Scientist: What is the starting design, and how does it sit? The target is a tetratricopeptide repeat protein from Zoogloea sp., with this sequence: LSLSLDNLGQVAWARGALDEAETAYRESLDLRRQLAASGPDLPGAQDDLGYSLILLGLVEALRGELGLLREAETVLGALVRRFPDNPGYRAHWEQSKAALSAANDGPPAAGTSPA

The starting minibinder is: SLPGETPEERGLREWMGRLTLAIARADVETNQAEFKTTDDPEGVLERAKAVREQIKQNIENVRDFPDLAAGLKRLLKAIEALIAEIEAKIAALA

A model of the two together, with the target as the first chain:
Amino acid sequence: LSLSLDNLGQVAWARGALDEAETAYRESLDLRRQLAASGPDLPGAQDDLGYSLILLGLVEALRGELGLLREAETVLGALVRRFPDNPGYRAHWEQSKAALSAANDGPPAAGTSPA
Amino acid sequence: SLPGETPEERGLREWMGRLTLAIARADVETNQAEFKTTDDPEGVLERAKAVREQIKQNIENVRDFPDLAAGLKRLLKAIEALIAEIEAKIAALA
Repeated sequence: LSLSLDNLGQVAWARGALDEAETAYRESLDLRRQLAASGPDLPGAQDDLGYSLILLGLVEALRGELGLLREAETVLGALVRRFPDNPGYRAHWEQSKAALSAANDGPPAAGTSPA
Repeated sequence: SLPGETPEERGLREWMGRLTLAIARADVETNQAEFKTTDDPEGVLERAKAVREQIKQNIENVRDFPDLAAGLKRLLKAIEALIAEIEAKIAALA
């Protein structure tokens, strides 16, 4: 279900339907938070949560809100520290850092793209 | 541009495209780095193929932003080259 919601969010991007993308990503995040709460010691649930935080965090970054991207980096960074040899966790952590760095270069206020 | 899209709406869609380009670049670089030291080339191959498919979708999503599409096409070439290298290594180990 969460993979389907992630795909719907991407299709919504292509059509300019940012509200639909936000809705799909928020529903995915809500599911991932519920799963993570059910198994707080399960690293896979934390990894899935971190990925969902990235996706909705991208939408929030368009509004200048970096809280979800920072939460993703925190969750995934902790996961990488616990499992430094897991390449999947590292990949998601690197994604969170890349998204946060790009967002910090300046979201468009009036359609302006940062260099 | 999309039918009826305001300049502000187009700018937001372009900015999201820039964020997804940054993620795609990190994905390619992460897989390139992992391949250099991996003892599980089949696992890296699986992840690299997933990255390739995501990049293909990203290209379609930004096709009306030529600079973004060009950047993603360069990343597509890079991940496809990596996949070929991984497949060659796996074949040599067989």

Colleague: All structures and binding effects here are computed predictions, not measurements. The binder lays its first helix across the target's helices. Binder Trp15, Met16, Leu19 and Ile23 cover a largely nonpolar patch around target Leu58 and Leu62. Further along, binder Asp27 hydrogen-bonds to target Gln95, while binder Glu34 and Arg47 meet target Pro87.

Scientist: Can I order a binder with Glu14→Tyr, Ala26→His and Asp27→His without losing binding?

Colleague: No, predicted binding drops sharply, and no reliable pose emerges. Losing Asp27's hydrogen bond to target Gln95 could matter, as could crowding near target Glu94 and Ala98, but the three replacements cannot be separated.

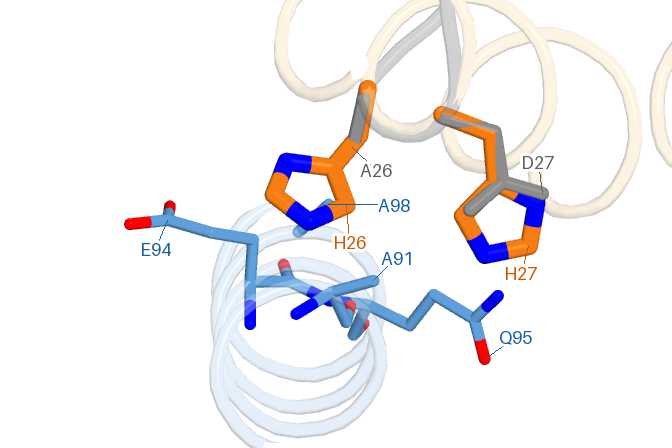
Ala26→His and Asp27→His are overlaid on the parent's pose near target Glu94, Gln95 and Ala98, with old side chains gray, new ones orange and target residues blue. Dashes in these pictures mark polar contacts in a single prediction; the text follows the consensus of the predictions, so the two can differ.

Scientist: If the binder carried Glu14→Arg, Ala22→Ile and Gln54→Glu, would binding get stronger?

Colleague: No, it is predicted to weaken greatly, with placement uncertain. All three original residues only graze the target. Isoleucine might crowd target Ala98 and Ala102, though either charge change could also contribute.

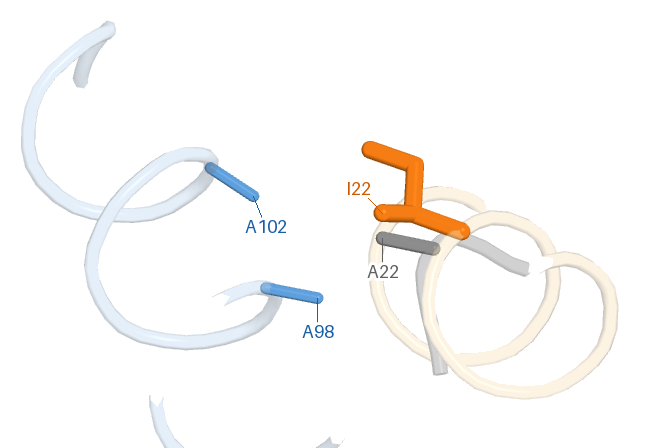
Ala22→Ile is shown with target Ala98 and Ala102.

Scientist: Does Ala22→Gly alone weaken or strengthen the association?

Colleague: It weakens it greatly in the prediction, leaving no dependable pose. Alanine's contact with target Ala98 and Ala102 is faint, so its value may lie in stabilizing the binding helix, which glycine does poorly.

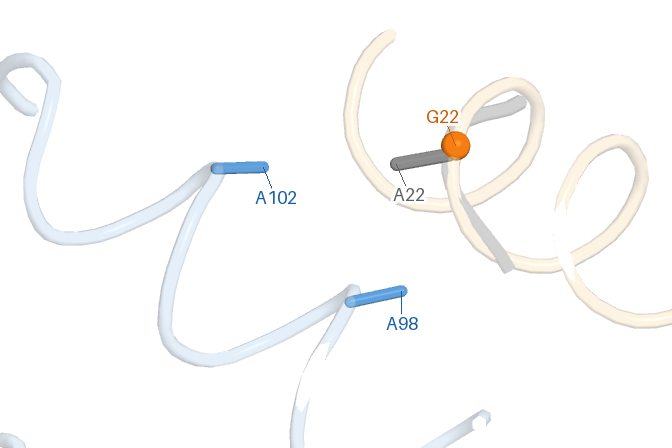
Ala22→Gly is overlaid on the parent's pose beside target Ala98 and Ala102.

Scientist: Can I safely order Leu2→Phe, Asp27→Ser and Asn58→Asp?

Colleague: No, expect much weaker binding. Serine keeps the hydrogen bond to target Gln95 but loses the packing against it. Phenylalanine gives up leucine's contact with target Arg15, and binder position 58 stops brushing target Gln10. Keeping that hydrogen bond is apparently not enough.

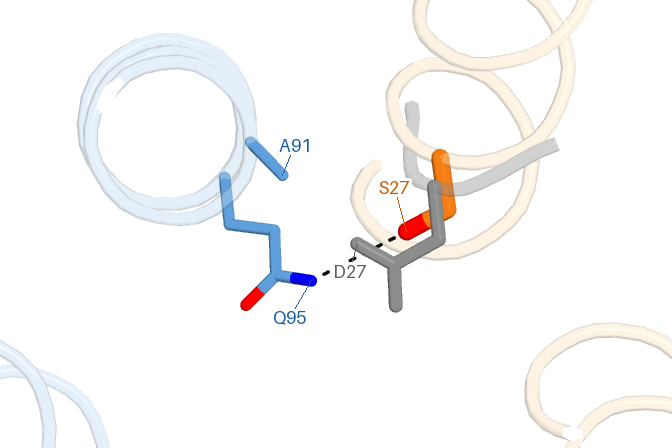
Asp27→Ser appears with target Ala91 and Gln95.

Scientist: Would Trp15→Gln make binding stronger?

Colleague: No, modelled binding falls steeply, and the binder cannot be placed with confidence. Tryptophan spans target Leu62, Ala102 and the loop from Gly106 to Pro108. A smaller, polar glutamine probably cannot cover that broad nonpolar surface.

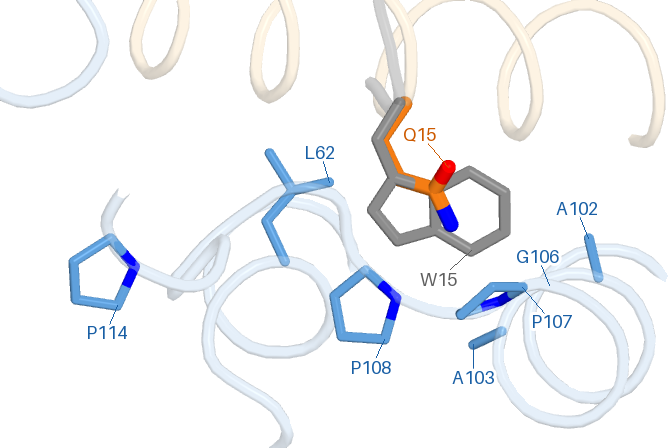
Trp15→Gln is shown with target Leu62, Ala102 and Gly106 through Pro108.

Scientist: Does Leu2→Ile weaken or strengthen the association?

Colleague: It is predicted to weaken it severely, with no trustworthy pose. Leu2 lies in the binder's opening loop, against target Arg15. That contact does not explain why so conservative a replacement costs so much.

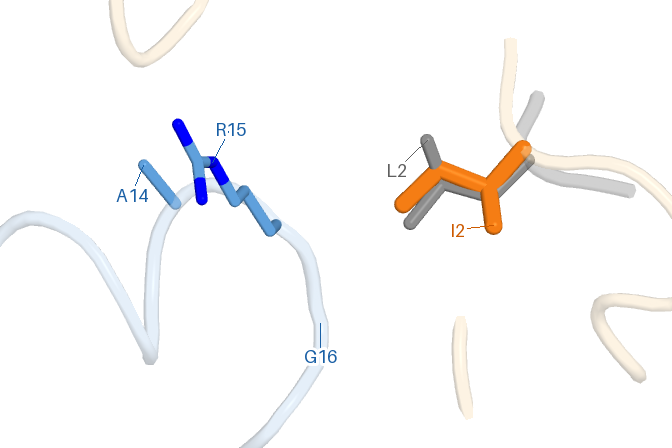
Leu2→Ile appears beside target Ala14, Arg15 and Gly16.

Scientist: Can I order Arg18→Asp without worrying?

Colleague: No, predicted binding falls a long way, and the pose becomes doubtful. Arginine hydrogen-bonds to Ser113 in the target's tail. Aspartate is much shorter and oppositely charged, so it plausibly cannot make the same link.

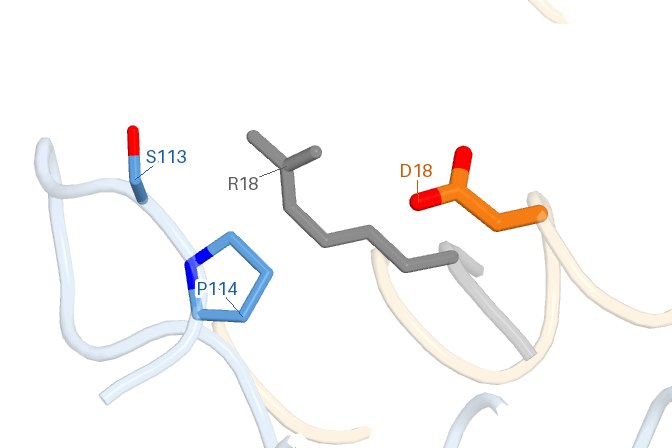
Arg18→Asp is shown with target Ser113 and Pro114.

Scientist: With Glu34→Val, Arg47→Ser and Asn58→His, would binding get stronger?

Colleague: No, it is expected to be far weaker, without a credible pose. Both long side chains that rest on target Pro87 become shorter, which may leave it uncovered. The histidine near target Gln10 could share the blame.

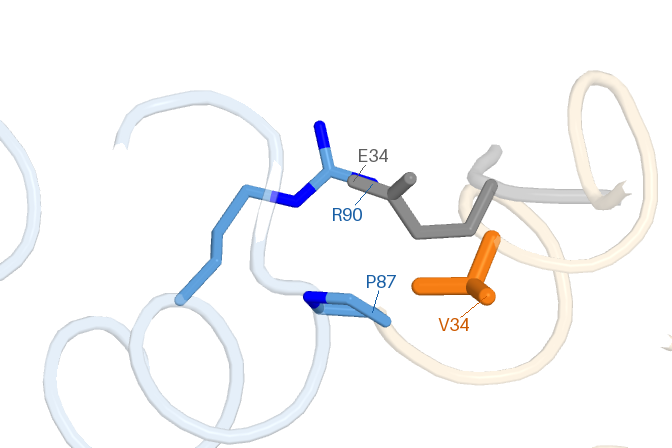
Glu34→Val appears with target Pro87 and Arg90.

Scientist: Does Asn58→Gly weaken or strengthen the association?

Colleague: It weakens it in the prediction, though less drastically. The light touch on target Gln10 disappears, the binder shifts, and its Arg47 leaves target Pro87. Glycine may loosen the binder's second helix.

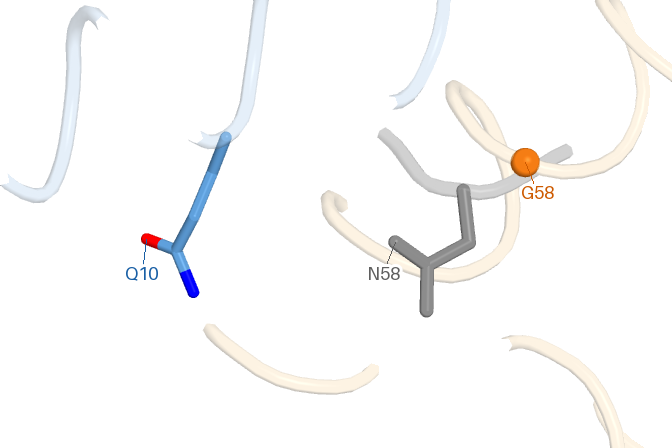
Asn58→Gly is shown near target Gln10.

Scientist: Can I order Glu9→Gln, Trp15→Gln and Lys49→Arg together and keep binding?

Colleague: No, computed binding is much poorer. Of tryptophan's partners, glutamine retains only target Leu62, although binder Met16 picks up target Val59. Binder positions 9 and 49 make no lasting contact before or after. Since Trp15→Gln is damaging alone, it is the likely cause.

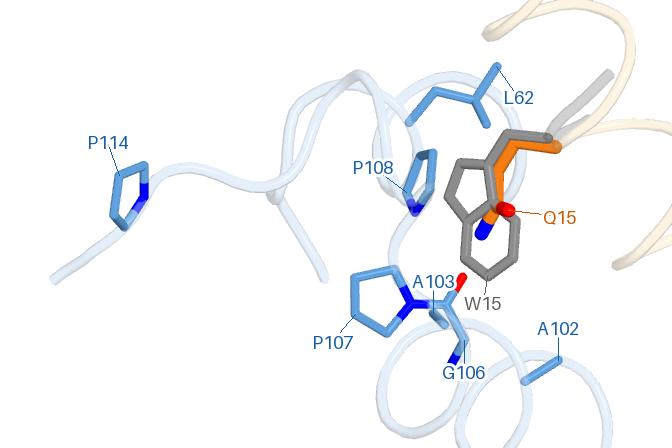
Trp15→Gln appears with target Leu62, Ala102 and Gly106 through Pro108.

Scientist: If the binder carried Asp27→Arg, would it bind more strongly?

Colleague: No, far more weakly, according to the prediction. The hydrogen bond and packing with target Gln95 vanish, and arginine merely grazes target Leu3. The binder moves, and its Arg47 loses target Pro87. This spot seems to suit a short hydrogen-bond acceptor better than a long, positive side chain.

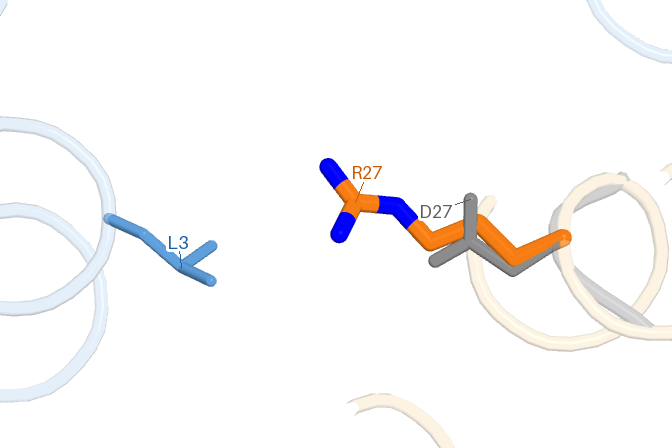
Asp27→Arg is shown near target Leu3, with the parent overlaid on the new pose.

Scientist: Do Leu2→Val, Ile23→Thr and Ala26→Ile weaken or strengthen the association?

Colleague: They weaken it greatly in the model, and the pose shifts. Threonine meets target Tyr51 instead of Leu58, Gln95 and Ala99. The new isoleucine lands on target Gly88 and Ala91, and valine touches target Arg15 and Gly16. Meanwhile, binder Trp15 loses target Leu62, and binder Leu19 loses target Leu58 and Ala102. The new contacts apparently cannot make up for that central packing.

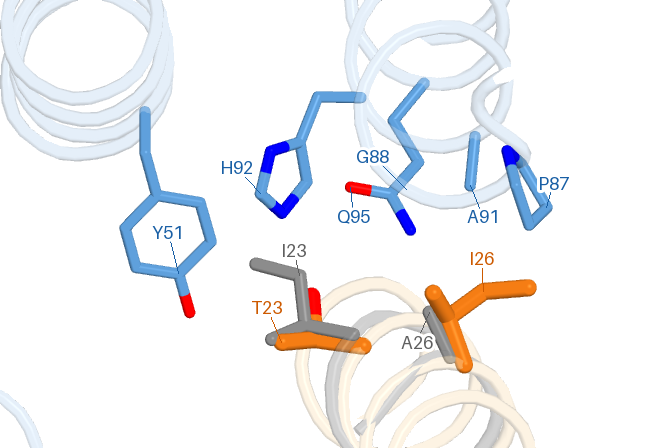
Ile23→Thr and Ala26→Ile appear near target Tyr51, Gly88 and Ala91, with the parent overlaid on the new pose.

Scientist: Can I order Leu12→Gln, Asn58→Asp and Arg74→Glu without losing binding?

Colleague: Yes, binding is predicted to improve, and this design becomes the parent. The contacts do not explain the gain. Glutamine touches target Leu18 and Leu62 more lightly than leucine did, and neither Asp58 nor Glu74 on the binder holds a target contact. The added negative charge might matter, but no single replacement can be credited.

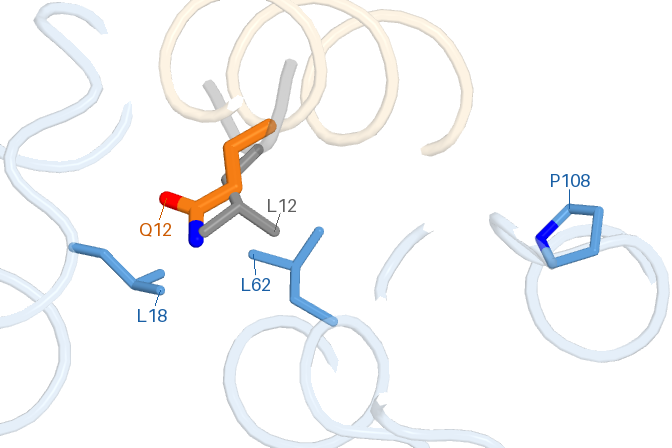
Leu12→Gln is shown with target Leu18, Leu62 and Pro108.

Scientist: If this new parent carried Ile23→Phe, would binding get stronger?

Colleague: No, predicted binding collapses, and no clear pose remains. Isoleucine nestles against target Leu58 and Gln95, where a rigid aromatic ring may not fit.

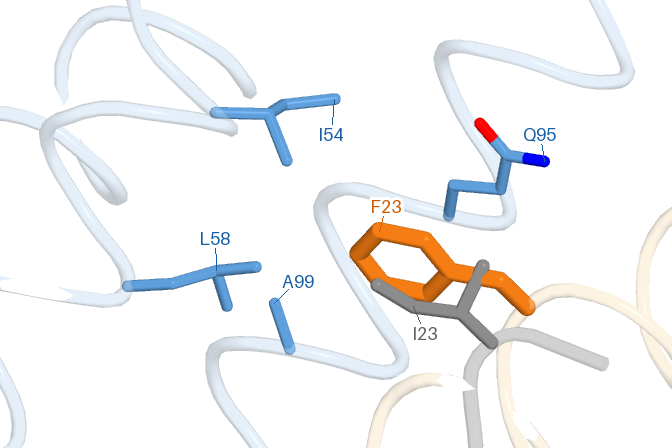
Ile23→Phe appears among target Ile54, Leu58, Gln95 and Ala99.

Scientist: Do Ala26→Ser, Thr30→Phe and Asn61→Phe weaken or strengthen the association?

Colleague: They are predicted to weaken it greatly, leaving the arrangement unresolved. In the parent, Thr30 rests on target Ala91 and Asn61 on target Ala14, where large rings could hold the proteins apart. Serine, near target Glu94 and Ala98, also favors helices less than alanine does. Any of these could contribute.

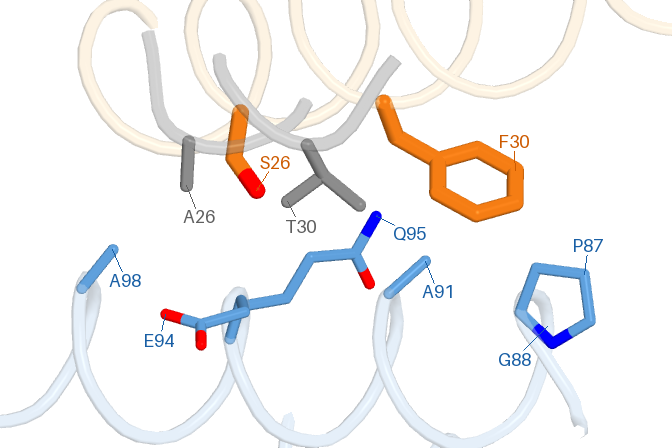
Thr30→Phe and Ala26→Ser are shown with target Ala91, Glu94, Gln95 and Ala98.

Scientist: Can I order Glu34→Leu without sacrificing binding?

Colleague: Yes, predicted binding improves greatly, making this the new parent. Both side chains rest on target Pro87, but leucine offers its nonpolar ring a greasy partner, probably avoiding the cost of partly burying a charge. Elsewhere, binder Leu2, Gln12 and Trp15 gain packing on target Arg15, Leu62 and Ala61, respectively. Binder Met16 lets go of target Gly16 and Leu62, and binder Leu19 of target Trp13.

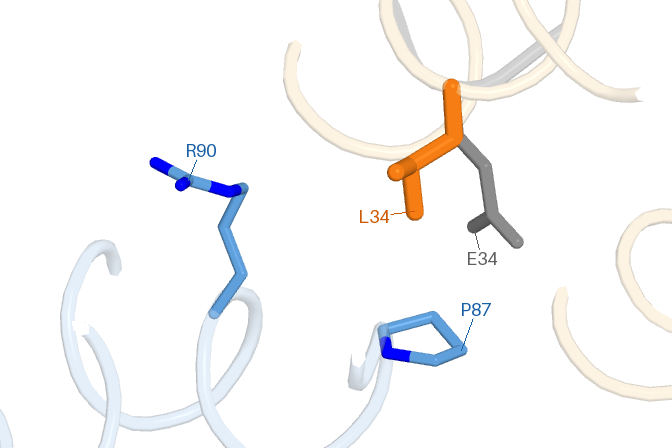
Glu34→Leu appears with target Pro87 and Arg90.

Scientist: Would adding Lys49→Arg make binding stronger?

Colleague: No, predicted binding stays about the same, so the parent keeps its lysine. Neither side chain makes steady contact with the target, and the positive charge is preserved.

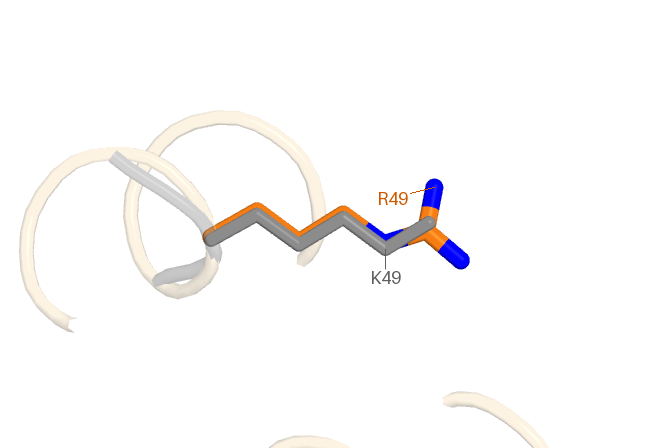
Lys49→Arg is shown with no target residue close enough to draw.

Scientist: Do Trp15→Ile, Asp27→Asn and Asn61→Ala weaken or strengthen the association?

Colleague: They weaken it greatly in the prediction. The parent's tryptophan hydrogen-bonds to the backbone of target Leu58 and covers target Ala61, Leu62, Ala103, Gly106 and Pro107, whereas isoleucine keeps only Leu62. The new asparagine preserves the contacts with target Gln95, and alanine still meets target Ala14. Binder Thr20 gains a hydrogen bond to target Trp13, but binder Leu2 and Gln12 lose packing. Removing tryptophan is the likeliest cause, though it is not isolated here.

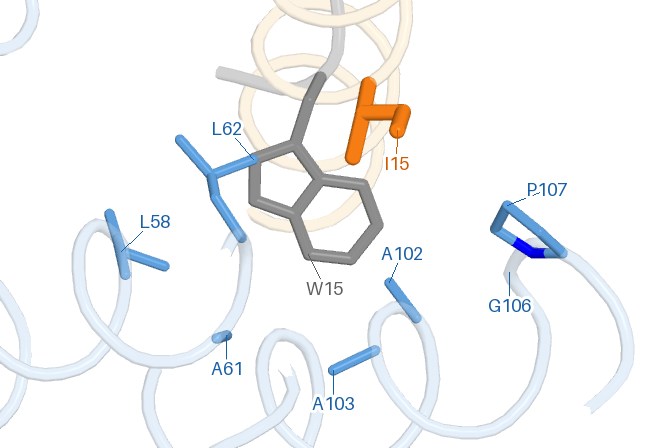
Trp15→Ile appears with target Leu58, Ala61, Leu62, Gly106 and Pro107.

Scientist: Which design is best overall?

Colleague: The one carrying Leu12→Gln, Glu34→Leu, Asn58→Asp and Arg74→Glu. It is predicted to bind far better than the start, with a confidently modelled interface. Its sequence is: SLPGETPEERGQREWMGRLTLAIARADVETNQALFKTTDDPEGVLERAKAVREQIKQDIENVRDFPDLAAGLKELLKAIEALIAEIEAKIAALA

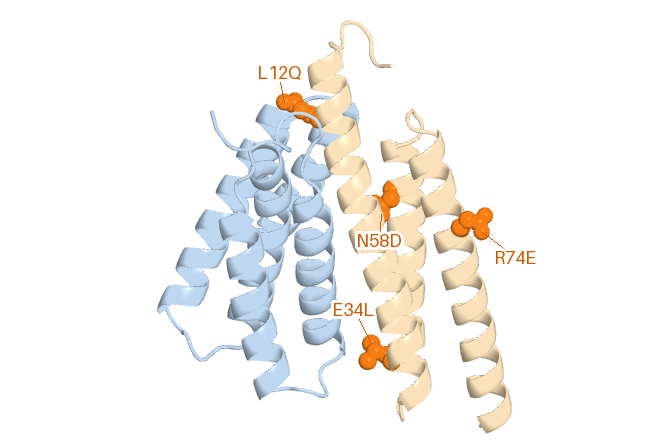
The final complex shows the target in pale blue and the binder in pale orange, with side chains that differ from the start as orange spheres.

Scientist: What does this target want from a binder?

Colleague: The predictions favor a helix with a nonpolar face over target Leu58 and Leu62. On the binder, that means a broad tryptophan at 15, supported by Met16, Leu19 and an aliphatic Ile23. They also favor leucine at 34 against target Pro87, aspartate at 27 for target Gln95, a long arginine at 18 reaching the target's tail, and leucine at 2 against target Arg15.

They argue against glycine at binder positions 22 and 58, an aromatic ring at 23, a smaller side chain at 15, and charge reversal at 18 or 27. Keeping binder positions 22, 26 and 30 small also looks prudent, although bulkier residues there appear only alongside other replacements.